Q: The target is a bacterial YdeI/OmpD-associated family protein, or possibly one domain of it: MPGYLRQALEERGLMDAYQARPPYQRNDYVGWIDRAKRSETKVRQLEQMLDELATGDRYMKMPYHAKTAPGGNAPPGARASGLQC

The starting binder is a nanobody of 122 residues: QWQLVESGGGLVQAGGSLRLSCTASGFPVRTKAMGWYRQTAGNEREWVAAIIKYGIALYADSVKGRFTISRDNAKNTVYLQMNSLKPEDTAVYYCAAIRESRDNPDEYENYWGQGTPVTVSS

Folding the sequences together gives this model.
């Protein structure tokens, strides 16, 4: 975990929310932000991760639920066509 | 309209310190990612530091441990504390409100201040 990401999570009180995510989500967040080549992109991606951890209902803009029953966050009829992008 | 006004630049000896200020009007700095950039003649502006809306700071590798970005929301001002200055830090320093274009992630619609020159003599 890069120090700037650890600091961001700790200062916002979001480390527990981060650690509660599945390992693939935690790894994907860190890798995604750390691989960004432009610093403006890192800024945007860091803000997105913190937003999603704070609300608790998104992962990479996709619906997420902490329990095993994902909610019907997709609009009716969109399951096969729209929200998977 | 949005306006960013930088101040605090000047001449300083290597190893010295300066504190830059960037006062915003037209928007609250707490709602935007704010950044400092610098530019030398003949080069593109180089990112130096940013403070995100959550108050977390990010730094270019070349300034980590020497520069500190901070924010005072009540004064609507962003600061750059520059310590252990080197001649290589000589540049015009710009404050920016950082925006990434949604239509093209390689373009940024940063809103810029006028710049404040910093000279570090050896």
């Amino acid at each position: 975990m890069p120090g700037y990401l650890r600091q961001a999570l700790e200062e916002r009180g979001l480390m527990d929310a981060y650690q509660a995510r599945p390992p693939y989500q935690r790894n994907d967040y860190v890798g995604w932000i750390d691989r960004a080549k432009r610093s403006e992109t890192k800024v945007r991606q860091l803000e997105q991760m913190l937003d999603e951890l704070a609300t608790g209902d998104r992962y990479m803009k996709m619906p997420y639920h902490a329990k095993t029953a994902p909610g019907g966050n997709a609009p009716p009829g969109a399951r096969a066509s729209g929200l998977q992008c | 309209q949005w306006q960013l006004v930088e101040s605090g630049g000047g001449l300083v000896q290597a190893g010295g310190s300066l504190r830059l200020s960037c006062t915003a009007s037209g928007f609250p700095v707490r709602t935007k990612a704010m950044g400092w950039y610098r530019q030398t003649a003949g080069n593109e502006r180089e990112w130096v530091a940013a403070i995100i809306k959550y108050g977390i700071a990010l730094y270019a590798d070349s300034v980590k441990g020497r520069f500190t970005i901070s924010r005072d929301n009540a004064k609507n001002t962003v600061y750059l504390q520059m310590n252990s200055l080197k001649p290589e830090d000589t540049a015009v320093y710009y404050c920016a409100a950082i925006r990434e274009s949604r239509d093209n992630p390689d373009e940024y619609e940063n809103y810029w201040g006028q710049g404040t020159p910093v000279t570090v003599s050896s």

Where do the two meet?

A: All structures and outcomes here are computed by comparing predicted interfaces, and none is measured. Numbering runs sequentially along each chain, without an antibody scheme.

The site is mostly helical, spanning target residues Tyr4 to Arg12 and Ser39 to Asp51. In the binder's CDR2 loop, Ile52, Lys53, Tyr54, Ile56 and Leu58 lie across these two stretches. Its framework residues Tyr37 and Trp47 meet target Glu40 and Ser39 respectively, and its CDR3 loop reaches target Glu40, Thr41 and Arg44. The starting binder is the reference until a variant outranks it.

Q: Is I56T, in CDR2, expected to enhance or reduce affinity?

A: It is expected to enhance it greatly. Binder Ile56 rests against target Ala8 and Glu11. Threonine keeps the Ala8 contact, adds target Gln7 and hydrogen-bonds to Glu11, while binder Leu58 gains contact with target Lys42. A hydroxyl probably suits the neighbouring carboxylate better than a purely hydrocarbon side chain does. This variant becomes the reference.

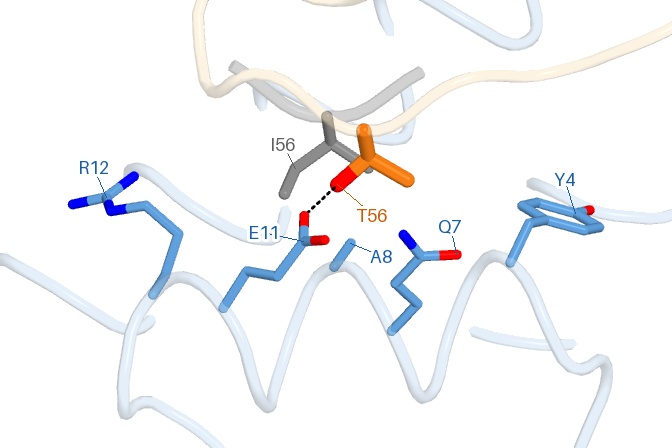
I56T beside target Tyr4, Gln7, Ala8, Glu11 and Arg12, with the old side chain gray, the new one orange and the target's residues blue. These views use one predicted model apiece and draw its polar contacts as dashes; the discussion ignores those that don't recur across predictions.

Q: Assume Y108N is introduced in CDR3. Is binding predicted to drop?

A: No, it is predicted to stay about level. Binder Tyr108 lies against target Glu40, Thr41 and Arg44, with hydrogen bonds to Arg44 and the Glu40 backbone. Asparagine retains only packing against Glu40. The contacts do not explain why so much can go at so little cost. The reference keeps its tyrosine.

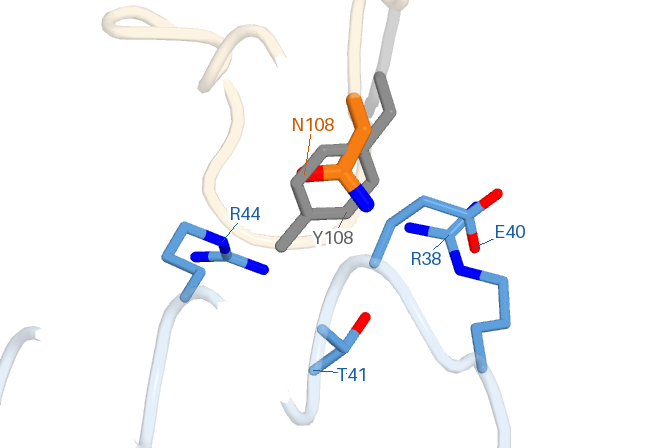
Y108N with target Arg38, Glu40, Thr41 and Arg44.

Q: For D103R, also in CDR3, what is the direction of any change in binding?

A: No real change is predicted. Neither aspartate nor arginine at binder position 103 makes a steady contact with the target, which probably explains why even a charge reversal is tolerated. The reference stands.

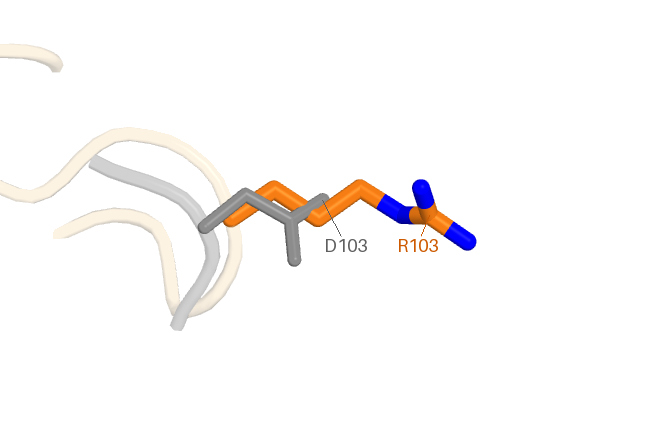
D103R, with no target residue close enough to be drawn.

Q: Imagine a binder that differs from the reference only by A57P, in CDR2. How would its affinity compare?

A: Its predicted affinity is higher. Binder Ala57 only grazes target Tyr4, and proline only grazes Tyr4 and Gln7, so direct contact explains little. Proline restricts the backbone and may hold its binder neighbours Thr56 and Leu58 in a useful arrangement. A57P joins I56T in the reference.

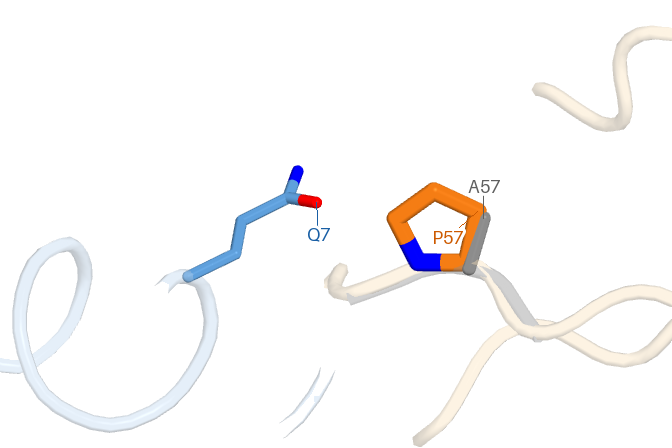
A57P near target Gln7.

Q: If the CDR3 variant D106Q were made, would it lose grip on the target?

A: No, its modelled grip stays about the same. Binder Asp106 forms a salt bridge with target Arg44, whereas glutamine finds no steady partner. Water competes for charged groups, so this bridge may bring little net benefit. The edit is not carried forward.

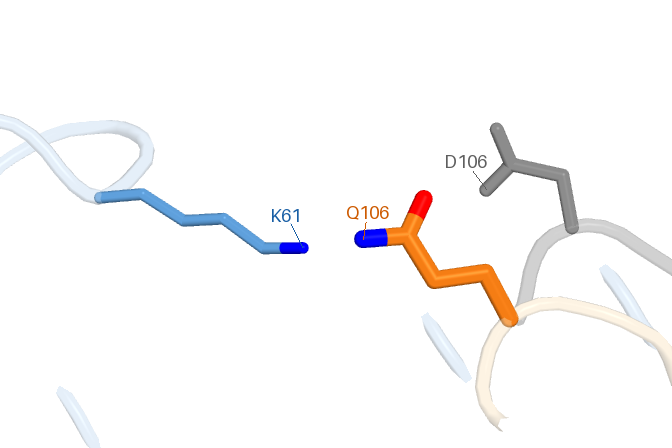
D106Q near target Lys61, with the old binder laid onto the new pose.

Q: Is P57D expected to strengthen or weaken binding?

A: It is expected to weaken it sharply. Aspartate still brushes target Gln7 but no longer Tyr4. On either side, binder Thr56 loses its contact with target Gln7, and binder Leu58 its contact with target Lys42. That fits the idea that proline organises this stretch of CDR2, and the added negative charge may also be unwelcome. Pro57 stays in the reference.

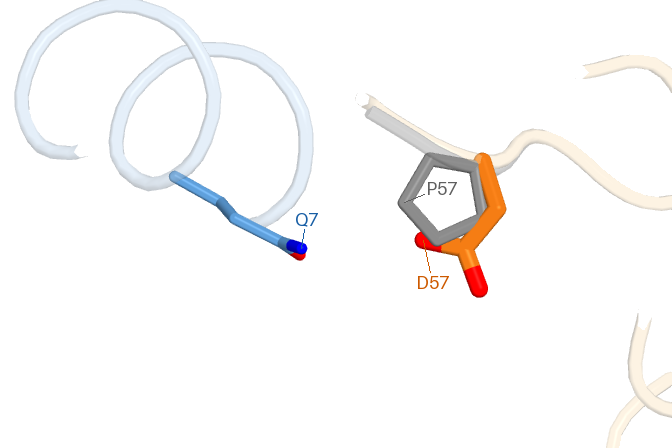
P57D near target Gln7.

Q: Suppose G55K is introduced in CDR2. Is binding predicted to fall?

A: Yes, it is predicted to fall steeply. Binder Gly55 makes only glancing contact with target Glu11. The lysine variant cannot be placed on the target with confidence, so its contacts are unknown. The loop may need glycine's small size or its unusual backbone angles, however attractive a lysine near a glutamate looks. The reference is unchanged.

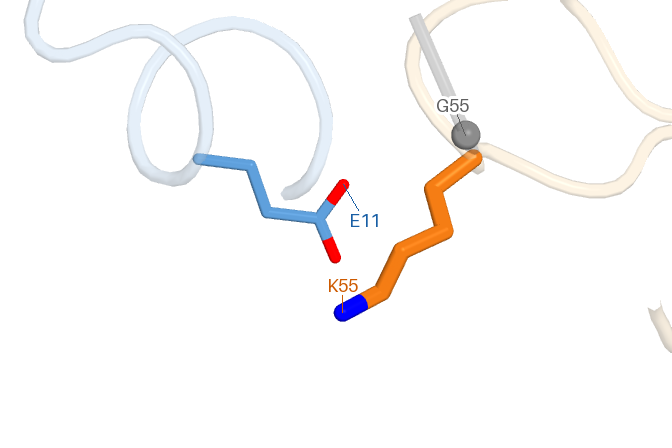
G55K near target Glu11.

Q: Which way, if either, does binding move with I98Y in CDR3?

A: Upward: predicted binding improves. Binder Ile98 touches only target Glu40. Tyrosine keeps that contact, reaches target Val43 and hydrogen-bonds to target Ser39, so its longer reach and polar tip seem to suit the spot.

Other CDR3 contacts shift too. Binder Asp106 gains a backbone hydrogen bond with target Arg44 and a salt bridge to target Lys61, and binder Glu107 gains a hydrogen bond to target Thr41. Binder Tyr108 gives up its Thr41 contact and its hydrogen bond to Arg44. The benefit may therefore be spread across the loop. The reference now carries I56T, A57P and I98Y.

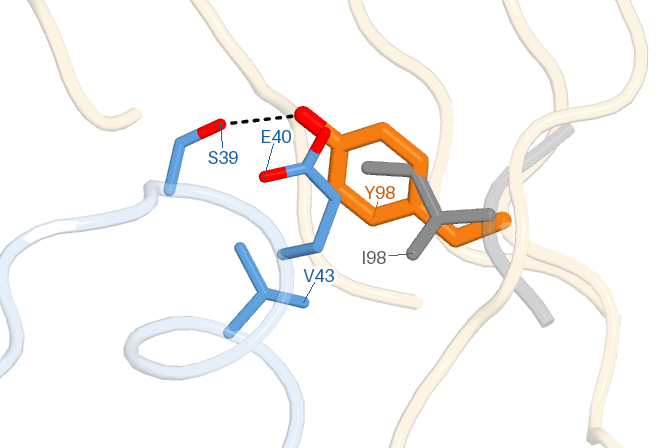
I98Y with target Ser39, Glu40 and Val43.

Q: Picture the reference with I52T, in CDR2, as its only edit. How would affinity compare?

A: Computed affinity is lower. Binder Ile52 nestles against target Val43, Leu46 and Glu47, while threonine reaches only Glu47. The shorter, more polar side chain probably leaves the hydrophobic valine and leucine poorly covered. The reference keeps isoleucine.

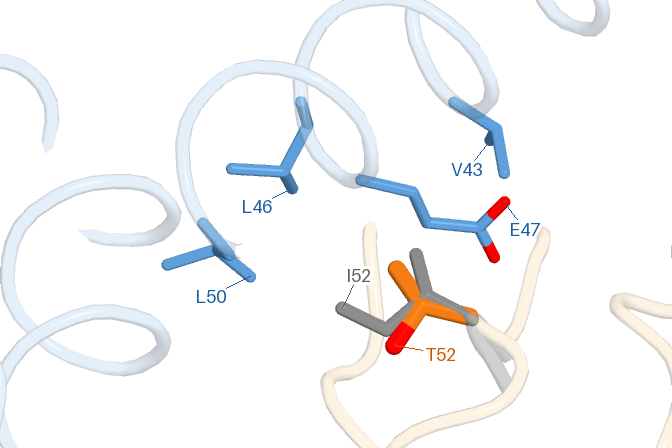
I52T with target Val43, Leu46, Glu47 and Leu50.

Q: Would a T56V variant lose its hold on the target?

A: Yes, its hold is predicted to loosen a great deal. Valine keeps threonine's contact with target Ala8 but loses target Gln7 and the hydrogen bond to target Glu11. Elsewhere, binder Tyr54 leaves target Glu47, binder Tyr98 loses its bond to target Ser39, and binder Leu58 trades target Lys42 for Leu46.

Valine has nearly threonine's shape, with a methyl in place of the hydroxyl. Since isoleucine also fares much worse here, the hydroxyl is the likely key. Threonine stays.

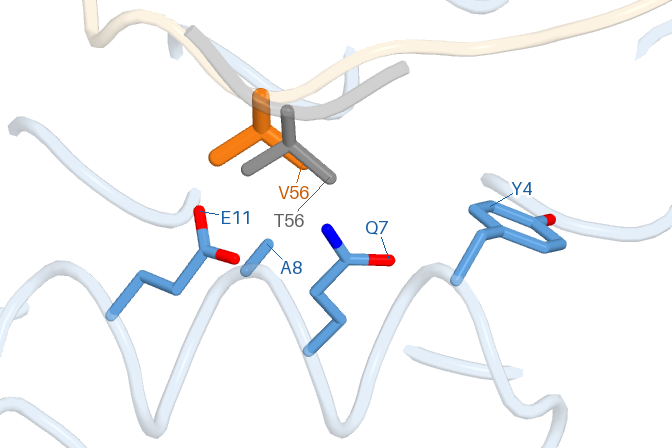
T56V with target Tyr4, Gln7, Ala8 and Glu11.

Q: Is P57N expected to raise or lower affinity?

A: It is expected to lower it. Proline's faint contacts with target Tyr4 and Gln7 disappear, and binder Glu107 loses its hydrogen bond to target Thr41. Alanine, aspartate and asparagine all trail proline, which points to backbone shape. The neutral asparagine suffers less than aspartate, hinting at an extra cost of charge, although the two are compared with different references. Proline is retained.

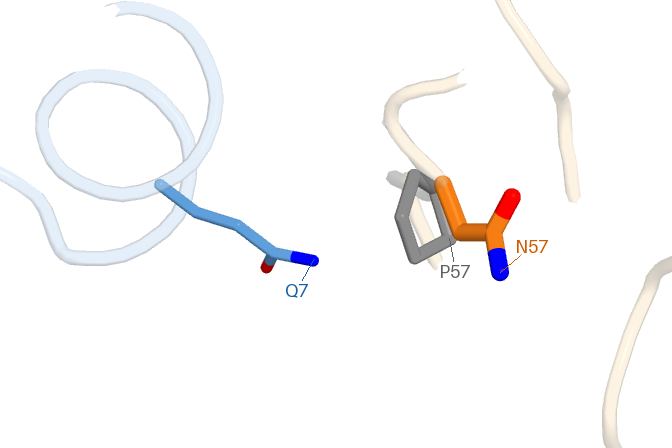
P57N near target Gln7.

Q: Assume Y54D is made in CDR2. Is binding predicted to decline?

A: Yes, a large decline is predicted. Binder Tyr54 spans target Arg12, Glu47, Leu50 and Asp51, and hydrogen-bonds to Asp51. Aspartate touches only Arg12, forming a salt bridge. Binder Ile52 also loses target Val43 and Leu46, and binder Tyr37 its hydrogen bond to target Glu40, despite some new packing by binder Tyr37, Pro57 and Leu58. One ion pair apparently cannot replace a broad ring, especially with acidic target residues nearby. The reference stands.

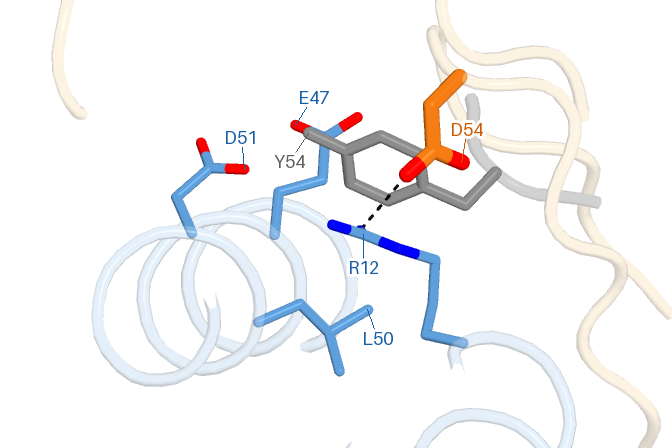
Y54D with target Arg12, Glu47, Leu50 and Asp51.

Q: For the neighbouring K53H, in which direction does binding shift, if at all?

A: Downward: modelled binding deteriorates severely. Binder Lys53 lies against target Glu47 and makes a backbone hydrogen bond with it. Histidine keeps both and adds another hydrogen bond to Glu47. Binder Leu58 gains target Leu46, but binder Tyr54 loses Glu47 and binder Tyr37 its bond to target Glu40.

These changes hardly explain so large a drop. One possibility is that lysine's positive charge complements target Glu47 and Asp51, as a mostly neutral histidine cannot. Lysine stays.

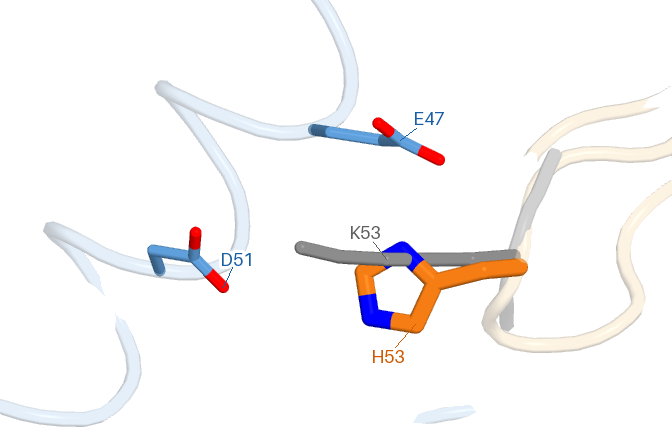
K53H with target Glu47 and Asp51.

Q: Imagine I52W as the sole difference from the reference. Where would its affinity stand?

A: Far lower, by prediction. Binder Ile52 fits against target Val43, Leu46 and Glu47, but with tryptophan no reliable arrangement of the complex emerges. The large ring is probably too bulky. Together with the threonine result, this suggests a need for a medium-sized hydrophobic side chain. The reference is unchanged.

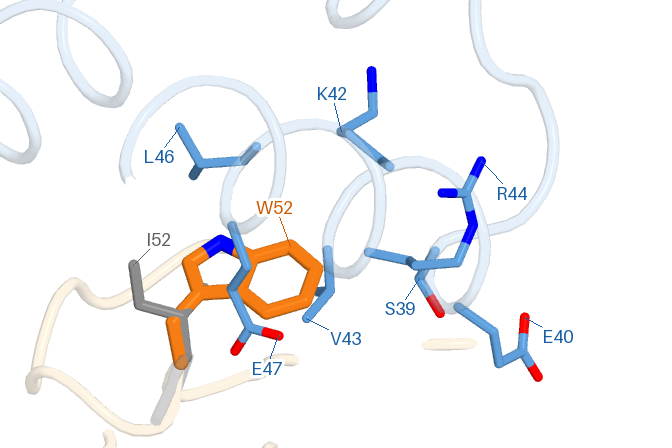
I52W laid onto the earlier design's pose, with target residues including Val43, Leu46 and Glu47.

Q: If Y108E were made, would the binder's grip slacken?

A: Yes, it is expected to slacken. In this reference, binder Tyr108 rests on target Val43, Arg44 and Glu47, and hydrogen-bonds to Glu47. Glutamate instead forms a salt bridge with Arg44 and a hydrogen bond to target Thr41. Meanwhile, binder Asp106 loses its links to target Arg44 and Lys61, and binder Glu107 its bond to Thr41.

Asparagine is tolerated here, though in a reference without I98Y, so losing the ring may not be the whole cause. A third consecutive acidic residue may compete with its neighbours for partners. Tyrosine stays.

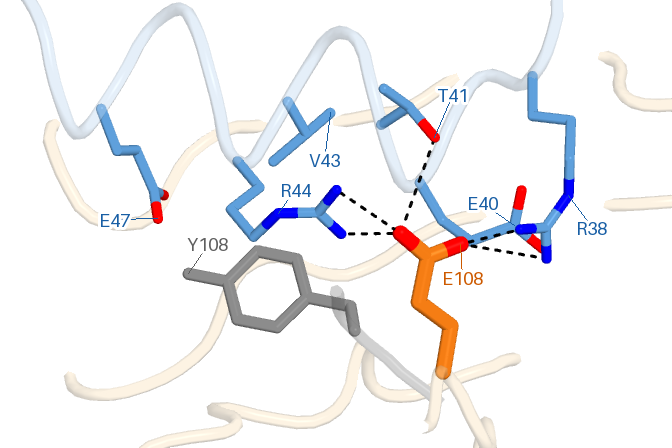
Y108E with target Arg38, Glu40, Thr41, Val43, Arg44 and Glu47.

Q: Is E107Q, in CDR3, expected to enhance affinity or reduce it?

A: It is expected to do neither. Glutamine lacks binder Glu107's hydrogen bond to target Thr41 and makes no lasting contact of its own. Binder Asn110 also loses its packing and hydrogen bond with target Glu40. These interactions appear dispensable, and the reference stands.

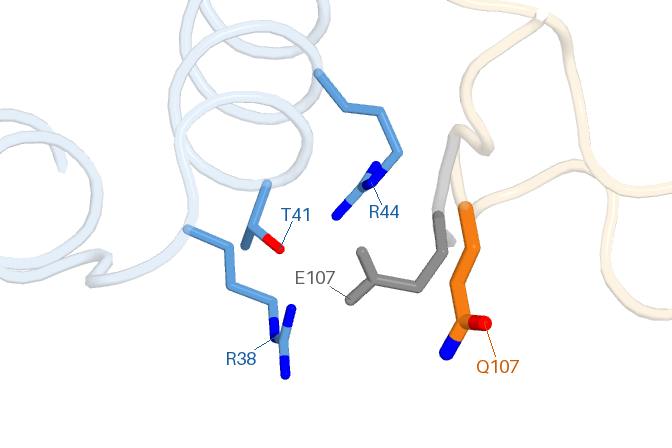
E107Q with target Arg38, Thr41 and Arg44.

Q: Suppose E107L is introduced instead. Is binding predicted to drop?

A: No, it is predicted to hold roughly steady. Leucine gives up the hydrogen bond to target Thr41 and merely skims target Arg44. Acidic, neutral polar and hydrophobic side chains all fare alike, so binder position 107 seems to contribute little. The edit is not kept.

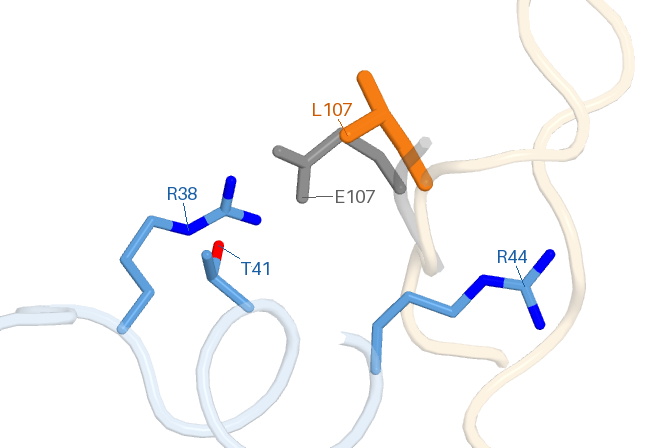
E107L with target Arg38, Thr41 and Arg44.

Q: For L58I, in CDR2, which way does any change in binding go?

A: The predictions show no clear movement. Binder Leu58 contacts target Tyr4 and Lys42, while isoleucine keeps only Tyr4. Binder Glu107 also loses its bond to target Thr41. A similarly sized hydrophobic side chain against Tyr4 may be enough. The reference keeps leucine.

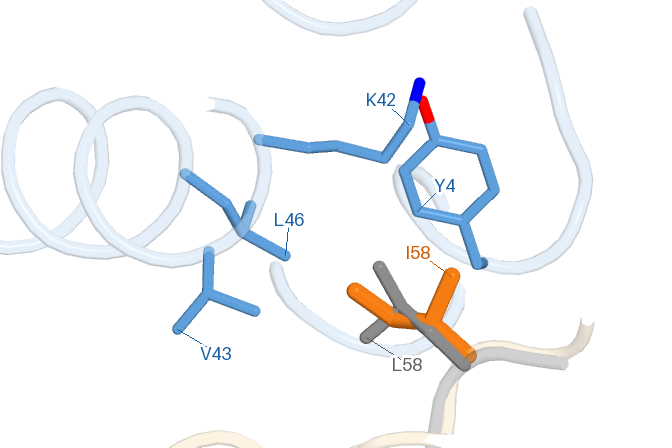
L58I with target Tyr4, Lys42, Val43 and Leu46.

Q: Imagine a version that differs only by A33G, in CDR1. How would its affinity compare?

A: Its computed affinity is comparable. Binder Ala33 lightly touches target Val43 and Glu47, and glycine just brushes Glu47. Binder Tyr37 and Asn110 lose hydrogen bonds to target Glu40, and binder Tyr98 loses its bond to target Ser39. That cautions against crediting the benefit of I98Y to this bond alone. The reference stays as it is.

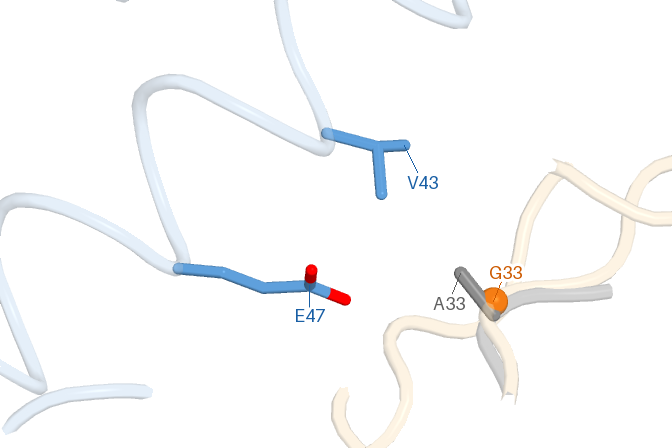
A33G with target Val43 and Glu47.

Q: Which design ranks best overall?

A: The one carrying I56T, A57P and I98Y, which is predicted to bind far better than the starting binder and has a confidently modelled interface. Its sequence is: QWQLVESGGGLVQAGGSLRLSCTASGFPVRTKAMGWYRQTAGNEREWVAAIIKYGTPLYADSVKGRFTISRDNAKNTVYLQMNSLKPEDTAVYYCAAYRESRDNPDEYENYWGQGTPVTVSS

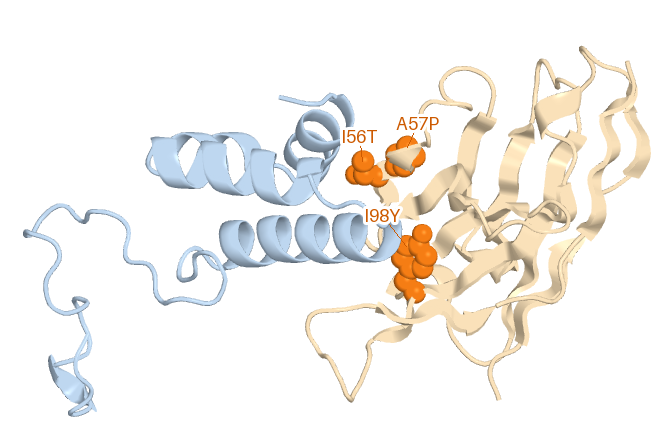
The whole final complex, with the target pale blue, the binder pale orange and the side chains that differ from the start as orange spheres.

Q: What does this target want from a binder?

A: The predictions put most of the weight on the binder's CDR2. They favor a medium-sized hydrophobic residue at 52, with isoleucine covering target Val43 and Leu46, then lysine at 53 beside target Glu47, and tyrosine at 54 reaching from target Arg12 to Asp51. Position 56 does best with threonine, whose hydroxyl can pair with target Glu11. Glycine at 55 and proline at 57 are preferred despite scant contact, probably for loop shape, while either leucine or isoleucine serves at 58.

In CDR3, they favor tyrosine over isoleucine at 98, against target Ser39, Glu40 and Val43. Binder positions 103 and 107 tolerate the edits tried, as does 33 in CDR1. Neutral amides are tolerated at 106 and 108, at least without I98Y.

They disfavor a small polar or very bulky residue at binder position 52, histidine at 53, lysine at 55, loss of the hydroxyl at 56, and acidic residues at 54, 57 or 108, even where a new salt bridge forms.